# Mutating a minibinder against a Sphingomonadaceae lytic transglycosylase domain-containing protein

A tryptophan on one of the target's helices lies at the centre of the site examined here, with nonpolar side chains around it and arginines and aspartates nearby. The target is a lytic transglycosylase domain-containing protein from Sphingomonadaceae, possibly a single domain of it, and the binder is an 84-residue minibinder. None of the designs has been made or assayed, so all structures and binding effects are predictions.

Target sequence: MARTSPALAQEFELARCIRRVAGGRTWLEKTLWGLRDQEGGWNGAQILNSDGSFDLGPLQINSRWISRIAVMTDRPAASVRWWLVHDTCFNVDAARWIFLSGLGPRVDYWRAVGAYHSPTVWRQRMYASGVADRLQRRFGPAIFSSRGRIR

Starting binder: MSLLDKLFSFEIFGSIEIFIERVKNVNPKLLKELKEFEKKFKKLRKEAKKGESDELEKKYEKLKKKYRKFVKKYFPEYVDFFDL

In silico complex, binder last:
Amino acid sequence: MARTSPALAQEFELARCIRRVAGGRTWLEKTLWGLRDQEGGWNGAQILNSDGSFDLGPLQINSRWISRIAVMTDRPAASVRWWLVHDTCFNVDAARWIFLSGLGPRVDYWRAVGAYHSPTVWRQRMYASGVADRLQRRFGPAIFSSRGRIR
Amino acid sequence: MSLLDKLFSFEIFGSIEIFIERVKNVNPKLLKELKEFEKKFKKLRKEAKKGESDELEKKYEKLKKKYRKFVKKYFPEYVDFFDL
């Protein structure tokens, strides 16, 4: 008998949130999927890091961002943490903002992808390579040939 | 999307924080203008918490229009990144 998976239900909700947050920007929608596939998080995830911080929810938002998000959104830090863990669309929206925070005139796309994971350059390069592989697996090799300049 | 949802979203305050970080040690004029936008949006957020109204929504839309023009002029590479 087919087993209904809570993971499948989470995947549908994640797709809905990514599409909404991307707001019709196909390159951003694909980027968010690449980040998620690389991070491997899920609704409810709280993964302890060696430095005592946590990675939270489907896109593995590091807990260091909680205070900045709380100030920016005028919400209590405890509420922000709860939403990063349990509110899929809030988690995805925060991930978009964090990614865009690393994007700039002198920072190429792949550097911004790497910066999502780590401030350390060699870790950024490894991470970006992993995301590129995930994007290719999900969307096919053509993803790197267009305007997206994902090259 | 309600006025409060708009004023608690990442679109306005998230973009302002990004732009402030880009200019804070480089362009004091733009930094000052960004902080004035931030102050005005925070005032609208405070008023909206007390109750939304058509008048308050009109004030928000006018301020958002001014902010969008400012972003197009000084941060054009970011215009497509946010729903401004």

In the starting model, the binder's second helix lies across the target's Trp97. From this helix, Phe10 reaches into a pocket formed by target Ile69, Met72, Phe90, Asp93, Ala94 and Trp97, while binder Gly14, Glu17 and Ile18 also meet the tryptophan. Arg45 and Lys49, on the binder's third helix, pair with target Asp74. The binder's C-terminal loop runs past target Arg25, Trp27, Leu100 and Leu103.

## Step 1: F10Q+G14V

Grafting F10Q+G14V onto the starting design greatly loosens its predicted grip. No reliable bound arrangement emerges. Glutamine puts a polar group in place of the pocket's aromatic occupant, and valine adds bulk where binder Gly14 makes a backbone hydrogen bond to target Trp97. Either could be responsible, and neither is kept.

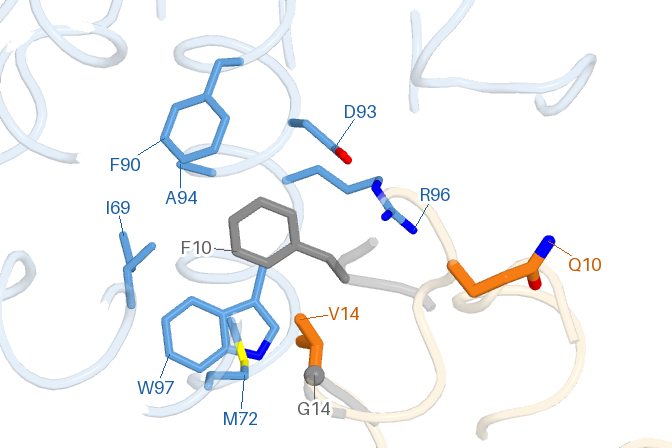
F10Q+G14V laid onto the earlier pose near target Ile69, Phe90 and Trp97, with old side chains gray, new ones orange and target residues blue. These views use one predicted model apiece and draw its polar contacts as dashes; the description keeps to bonds found in a majority of the models.

## Step 2: F81D

Here F81D sharply lowers predicted binding. Phe81, in the binder's terminal loop, rests against target Trp27, Leu100 and Leu103, whereas the aspartate variant cannot be placed with confidence. A short, charged side chain plausibly suits this nonpolar patch poorly, and the starting design stands.

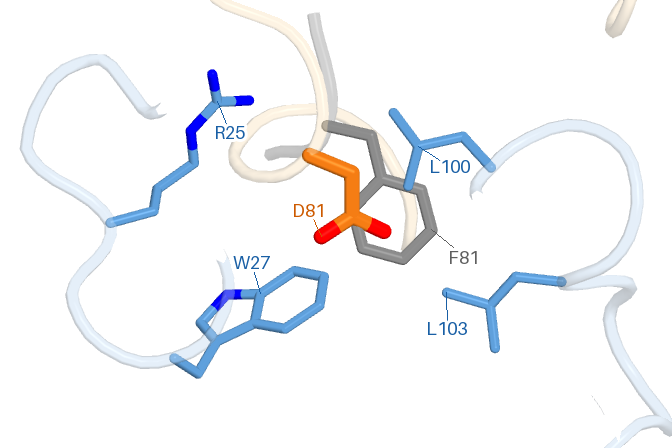
F81D beside target Arg25, Trp27, Leu100 and Leu103.

## Step 3: Y78Q

With Y78Q in place, the target is predicted to be engaged better than by the starting design. The binder's loop residue Tyr78 hydrogen-bonds to the backbone of target Leu103, while glutamine only grazes Leu103, Gly104 and Pro105. These contacts do not explain the gain. The variant becomes the best design so far.

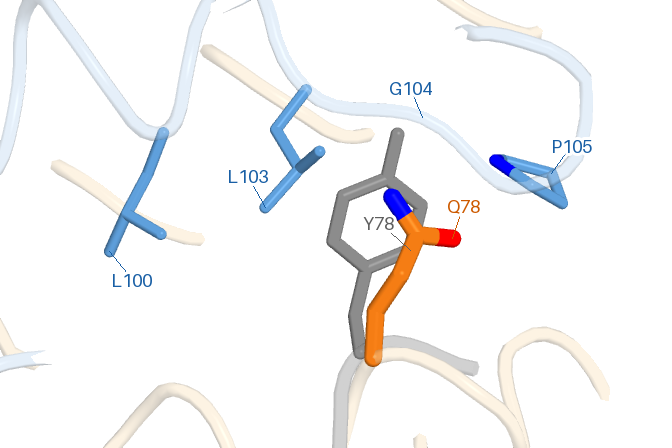
Y78Q beside target Leu103, Gly104 and Pro105.

## Step 4: E11D+E17D+L30I+Q78W

Here E11D+E17D+L30I+Q78W is examined, and computed binding is greatly diminished. The binder's shortened acids at 11 and 17 keep their salt bridges to target Arg96 and Arg68, respectively, and position 30 makes no lasting contact. Trp78 settles against target Leu100 and Leu103 through Pro105, but target Asp74 loses its packing with binder Phe8 and its salt bridge with binder Arg45. The set is dropped, with no single cause identifiable.

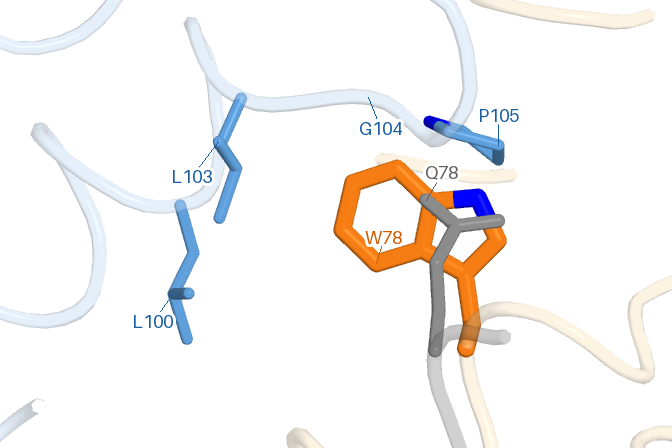
Q78W beside target Leu100, Leu103, Gly104 and Pro105.

## Step 5: R22T+E77M

Provided R22T+E77M is present, the binder's hold is expected to loosen. Binder position 22 touches target Pro105 as either residue, while loop position 77 trades Pro105 for target Val107. The contacts offer no clear reason for the decline, and the pair is discarded.

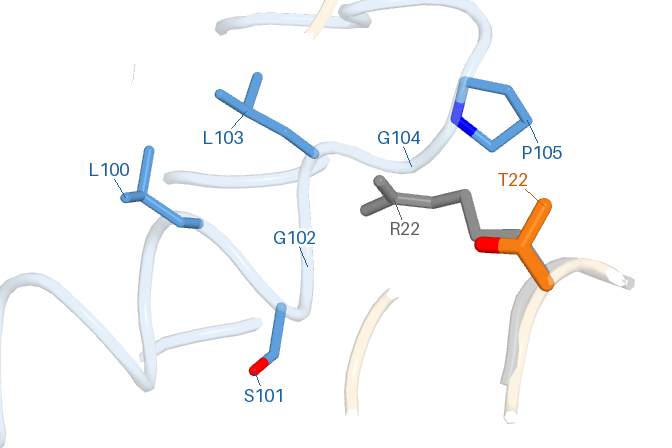
R22T beside the target stretch from Leu100 to Pro105.

## Step 6: F10R+E17S

Grafting F10R+E17S onto the best design so far severely weakens its modelled grip, leaving no dependable pose. Arginine brings a charge to the largely nonpolar pocket that held binder Phe10, and serine cannot reproduce the salt bridge from binder Glu17 to target Arg68. Both may contribute.

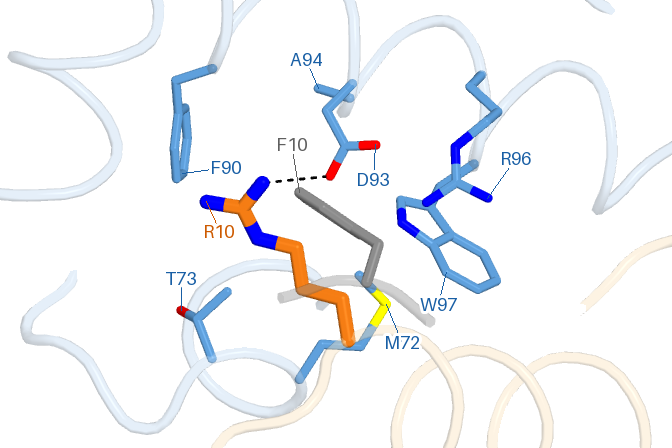
F10R among target Met72, Phe90, Asp93 and Trp97.

## Step 7: F8Q+E11D+R22Q+L44I

Here F8Q+E11D+R22Q+L44I raises predicted binding. On the binder's first helix, Phe8 lies against the polar target residues Thr73, Asp74 and Arg75. Glutamine stays against Thr73 and Arg75 and adds hydrogen bonds to Arg75 and the Asp74 backbone. Binder Asp11 keeps the salt bridge to target Arg96 without glutamate's close approach to the like-charged target Asp93.

Binder Gln22 meets target Gly104 as well as Pro105, Ile44 stays off the interface, and Phe81 now also reaches target Val107. Better polar matching is a reasonable explanation, though no mutation is isolated. All four are carried forward.

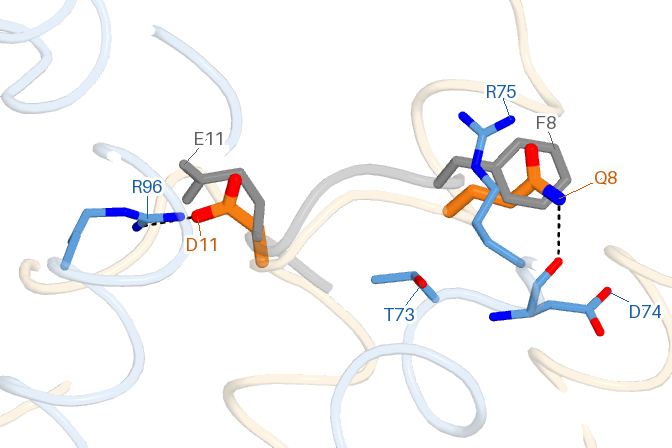
F8Q+E11D beside target Thr73, Asp74, Arg75 and Arg96.

## Step 8: Q22K+F81D

With Q22K+F81D in place, modelled engagement is worse than for the best design so far. Binder Lys22 exchanges packing for a hydrogen bond to the backbone of target Leu103. Binder Asp81 keeps target Leu100 and gains a backbone hydrogen bond to Arg96, but gives up Trp27, Leu103 and Val107. The lost nonpolar contact may outweigh the new bonds.

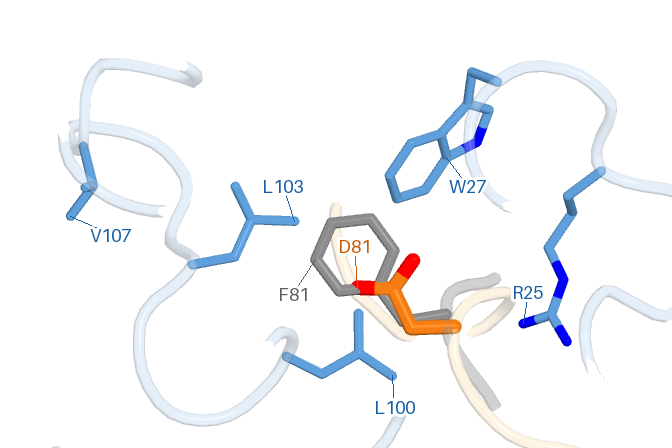
F81D beside target Trp27, Leu100, Leu103 and Val107.

## Step 9: F81L

Here F81L is examined alone, and predicted binding is greatly diminished by it. The binder adopts a different pose, in which Leu81 meets target Gly102 instead of the patch that phenylalanine covers. Nonpolar character alone therefore seems insufficient to replace the ring, and Phe81 stays.

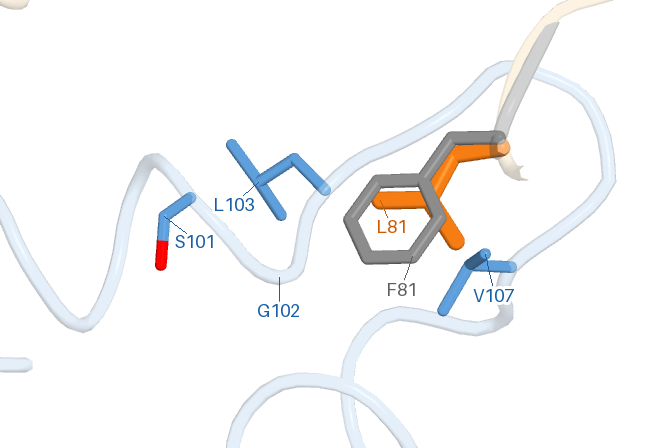
F81L near target Ser101, Gly102, Leu103 and Val107, with the old binder laid onto the new pose.

## Step 10: Q78K+F81Q

Provided Q78K+F81Q is present, the computed hold loosens. Binder Lys78 replaces a glancing contact with hydrogen bonds to the backbones of target Leu100 and Leu103. Binder Gln81 keeps target Trp27 and Leu100 but loses Leu103 and Val107, and the backbone bond from binder Phe82 to target Arg25 disappears. As in step 8, new hydrogen bonds apparently fail to compensate.

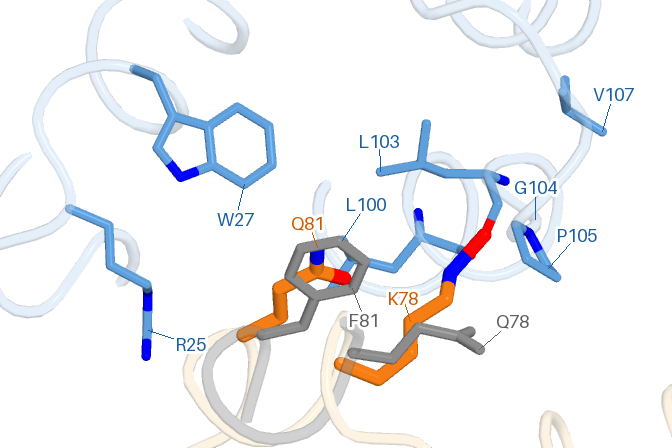
Q78K+F81Q beside target Arg25, Trp27, Leu100 and Leu103.

## Step 11: Q8F+G14V+E17L+Q78E

Grafting Q8F+G14V+E17L+Q78E onto the best design so far greatly loosens its predicted grip, and no trustworthy complex forms. The mutations remove the binder's hydrogen-bonding Gln8 and the charge that pairs with target Arg68. G14V also recurs from step 1, making crowding at target Trp97 a suspect, though an unproven one.

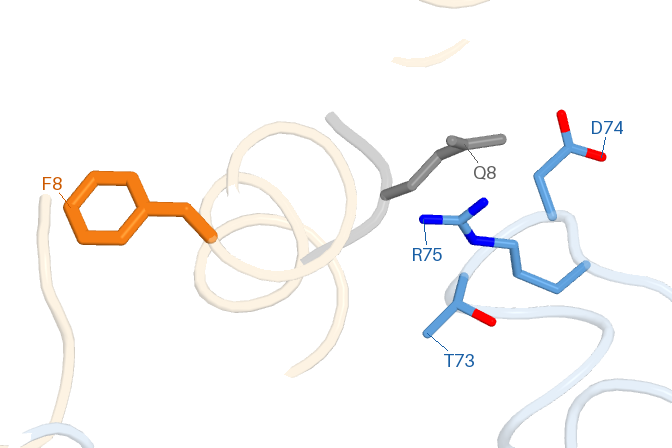
Q8F laid onto the earlier pose beside target Thr73, Asp74 and Arg75.

## Step 12: Q8P+G14M+K49H+D80N

Here Q8P+G14M+K49H+D80N steeply lowers computed binding. Binder Pro8 and His49 lose hold of the region around target Asp74, and Asn80 only brushes target Arg25. Binder Met14 lies against target Arg96 and Trp97 without glycine's backbone bond, while Phe10 loses target Ile69, Phe90 and Ala94. Bulk at position 14 may lever the helix away from the pocket.

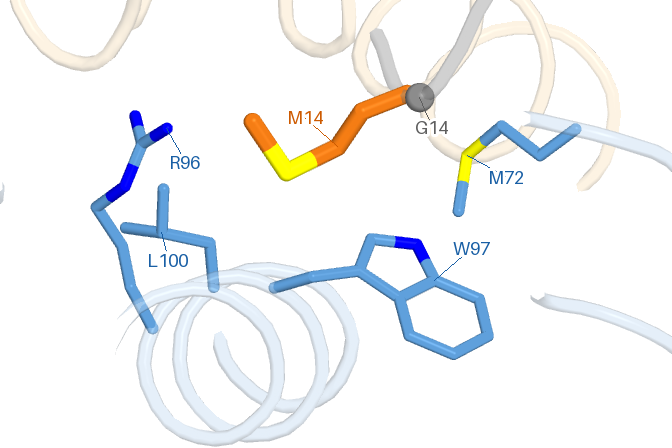
G14M beside target Met72, Arg96, Trp97 and Leu100.

## Step 13: R45K+F81E

With R45K+F81E in place, the target is predicted to be engaged far worse. Binder Arg45 bridges to target Asp74 and bonds to the Met72 backbone, whereas lysine, despite its like charge, bonds only to the target's Thr73 backbone. Binder Glu81 gains a backbone bond to target Arg25 but retains just Leu100 of the nonpolar patch. This step cannot separate the two effects.

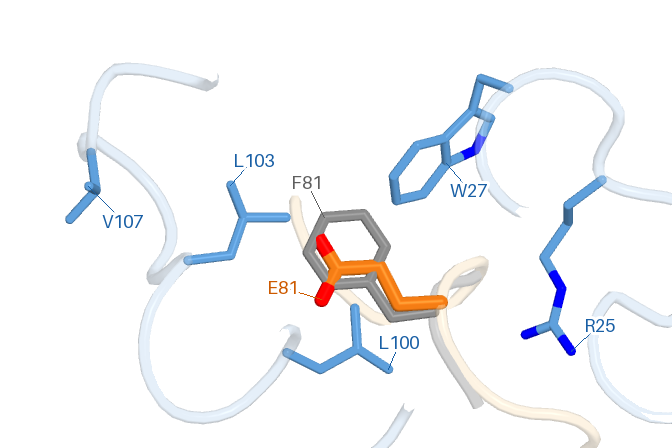
F81E beside target Arg25, Trp27, Leu100 and Leu103.

## Step 14: E17W+N27D

Here E17W+N27D is examined, and modelled binding is enhanced. Binder Trp17 gives up glutamate's salt bridge to target Arg68 and instead lies against both Arg68 and Trp97. Nearby, binder Phe13 gains contact with target Met72. A broad indole suits arginine and aromatic neighbours, so it is a plausible source of the gain, although binder Asp27, off the interface, may contribute. Both mutations are carried forward.

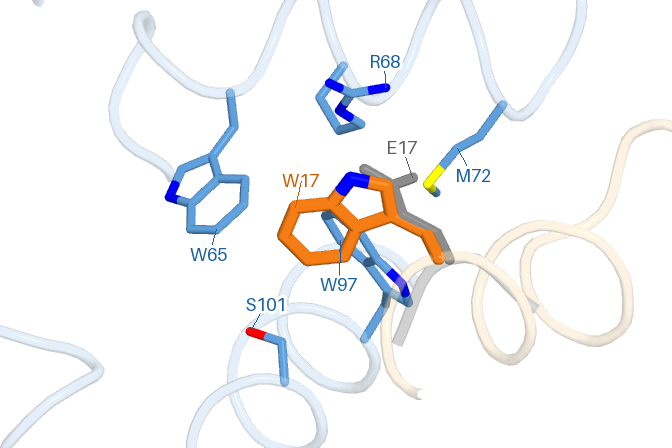
E17W among target Trp65, Arg68, Met72 and Trp97.

## Step 15: F81E

When F81E alone is present, the expected hold stays about the same. Binder Glu81 again keeps only Leu100 of the target's nonpolar patch, while binder Glu77 and Gln78 pick up target Pro105. The contacts do not fully explain this tolerance. The newer design may depend less on Phe81, or R45K may account for much of the loss in step 13. The mutation is not adopted.

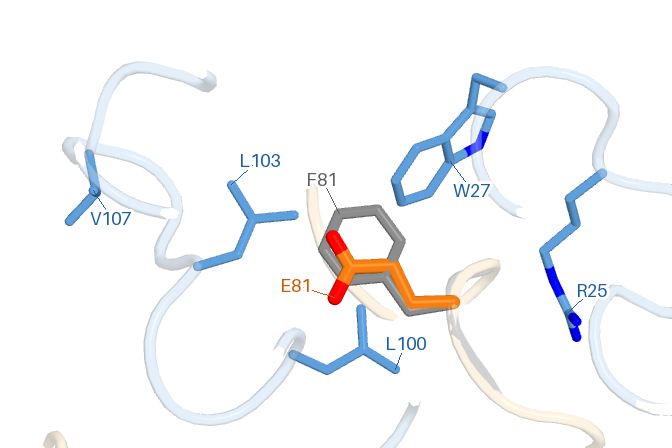
F81E beside target Trp27, Leu100, Leu103 and Val107.

## Step 16: Q8S+E77L

Grafting Q8S+E77L onto the best design so far leaves its predicted grip essentially unchanged. Binder Ser8 touches target Thr73 without glutamine's hydrogen bonds, while binder Leu77 settles on target Val107 and Trp17 reaches target Trp65. Either these changes offset each other or the bonds matter little. Neither mutation is kept.

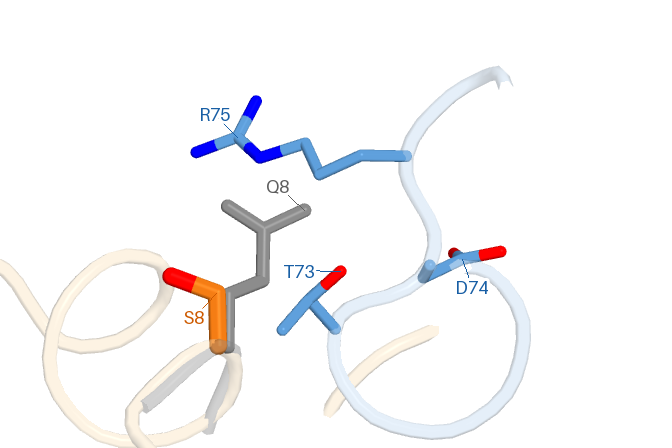
Q8S beside target Thr73, Asp74 and Arg75.

## Step 17: Q8T+F10E+Q78T+D80W

Here Q8T+F10E+Q78T+D80W drastically lowers predicted binding. Binder Thr8 and Glu10 make no lasting contact, Thr78 still meets target Val107, and Trp80 lacks the backbone bond to target Arg25. The hydrogen bonds from binder Gly14 and Arg45 also vanish. The cost of burying a carboxylate probably keeps position 10 out of the pocket.

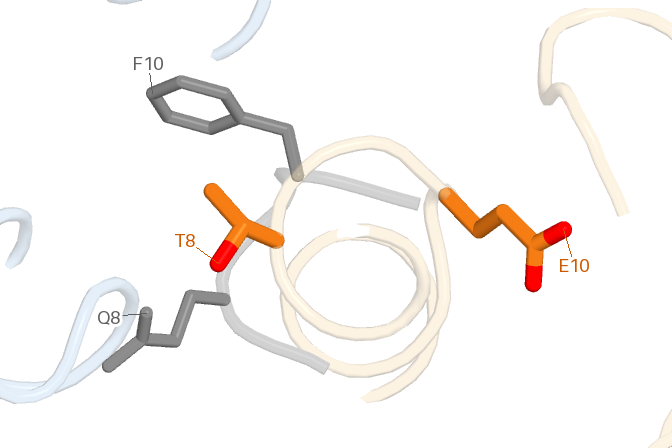
Q8T+F10E with the old binder laid onto the new pose and no target residue near enough to draw.

## Step 18: F10Y+D11Q+R45M+D80Q

With F10Y+D11Q+R45M+D80Q in place, computed engagement is worse than for the best design so far. Binder Tyr10 remains against target Trp97 but no longer reaches Ile69 or Phe90, perhaps because its hydroxyl resists burial. Binder Gln11 and Met45 forfeit the salt bridges to target Arg96 and Asp74, while Gln80 preserves the backbone bond to target Arg25. Both packing and charge may be involved.

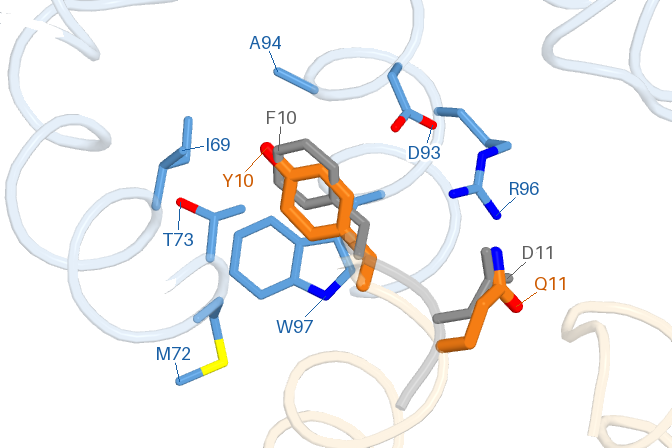
F10Y+D11Q among target Ile69, Met72, Asp93, Arg96 and Trp97.

## Step 19: F10M+G14Q

Here F10M+G14Q is examined, and predicted binding is greatly diminished. Binder Met10 occupies part of the pocket but misses target Met72 and Trp97. Binder Gln14 touches that tryptophan without glycine's backbone bond, and Phe13 leaves target Met72. The helix appears less closely seated, and the pair is dropped.

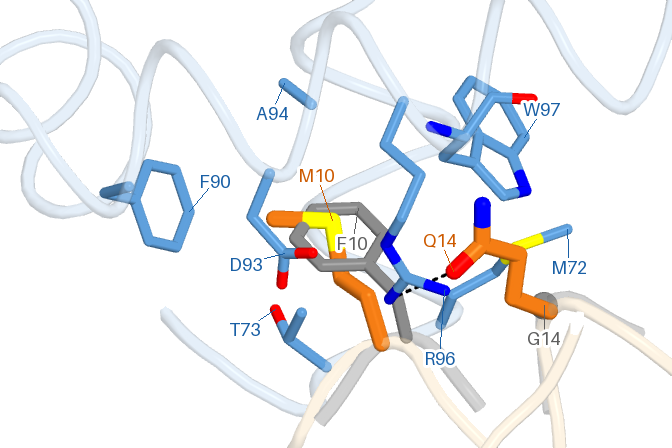
F10M+G14Q among target Met72, Phe90, Arg96 and Trp97.

## The resulting design and what the predictions favor

The best design overall comes from step 14 and carries F8Q+E11D+E17W+R22Q+N27D+L44I+Y78Q. It is predicted to bind far better than the start, with a confidently modelled interface.

Final binder: MSLLDKLQSFDIFGSIWIFIEQVKNVDPKLLKELKEFEKKFKKIRKEAKKGESDELEKKYEKLKKKYRKFVKKYFPEQVDFFDL

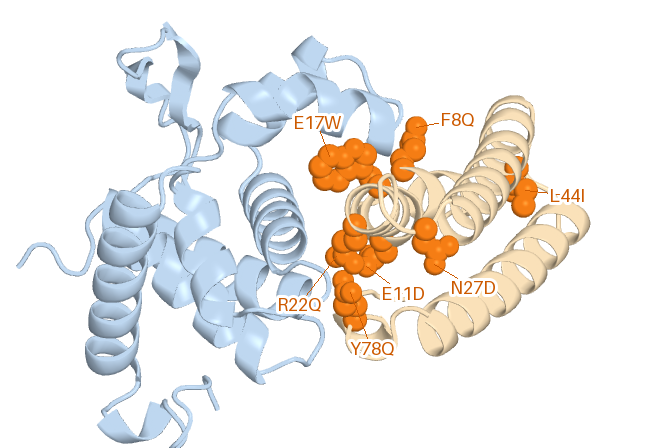
The final complex, with the target pale blue, the binder pale orange and side chains that differ from the start as orange spheres.

The predictions favor a helix seated closely on target Trp97. On the binder, this means phenylalanine at 10 to fill the pocket, glycine at 14 to allow a close backbone approach, and tryptophan at 17 against target Arg68 and Trp97, supported by binder Phe13 and Ile18. Every variant altering position 10 or 14 fares worse, although each also carries other mutations.

Around this core, the favored binder has a short acid at 11 for target Arg96, and Arg45 and Lys49 for target Asp74. Glutamine serves at binder positions 8 and 22 and is preferred to tyrosine at 78, while serine at 8 is tolerated alongside E77L. The binder's terminal loop holds target Arg25 through backbone bonds at 80 and 82 and a salt bridge from Asp83. Phenylalanine at 81 is the most dependable cover for target Trp27, Leu100, Leu103 and Val107, though glutamate is tolerated in the final design.

The predictions argue against polar or charged residues at binder position 10, added bulk at 14, loss of the salt bridges to target Asp74, and assuming that a conservative exchange such as F81L is harmless.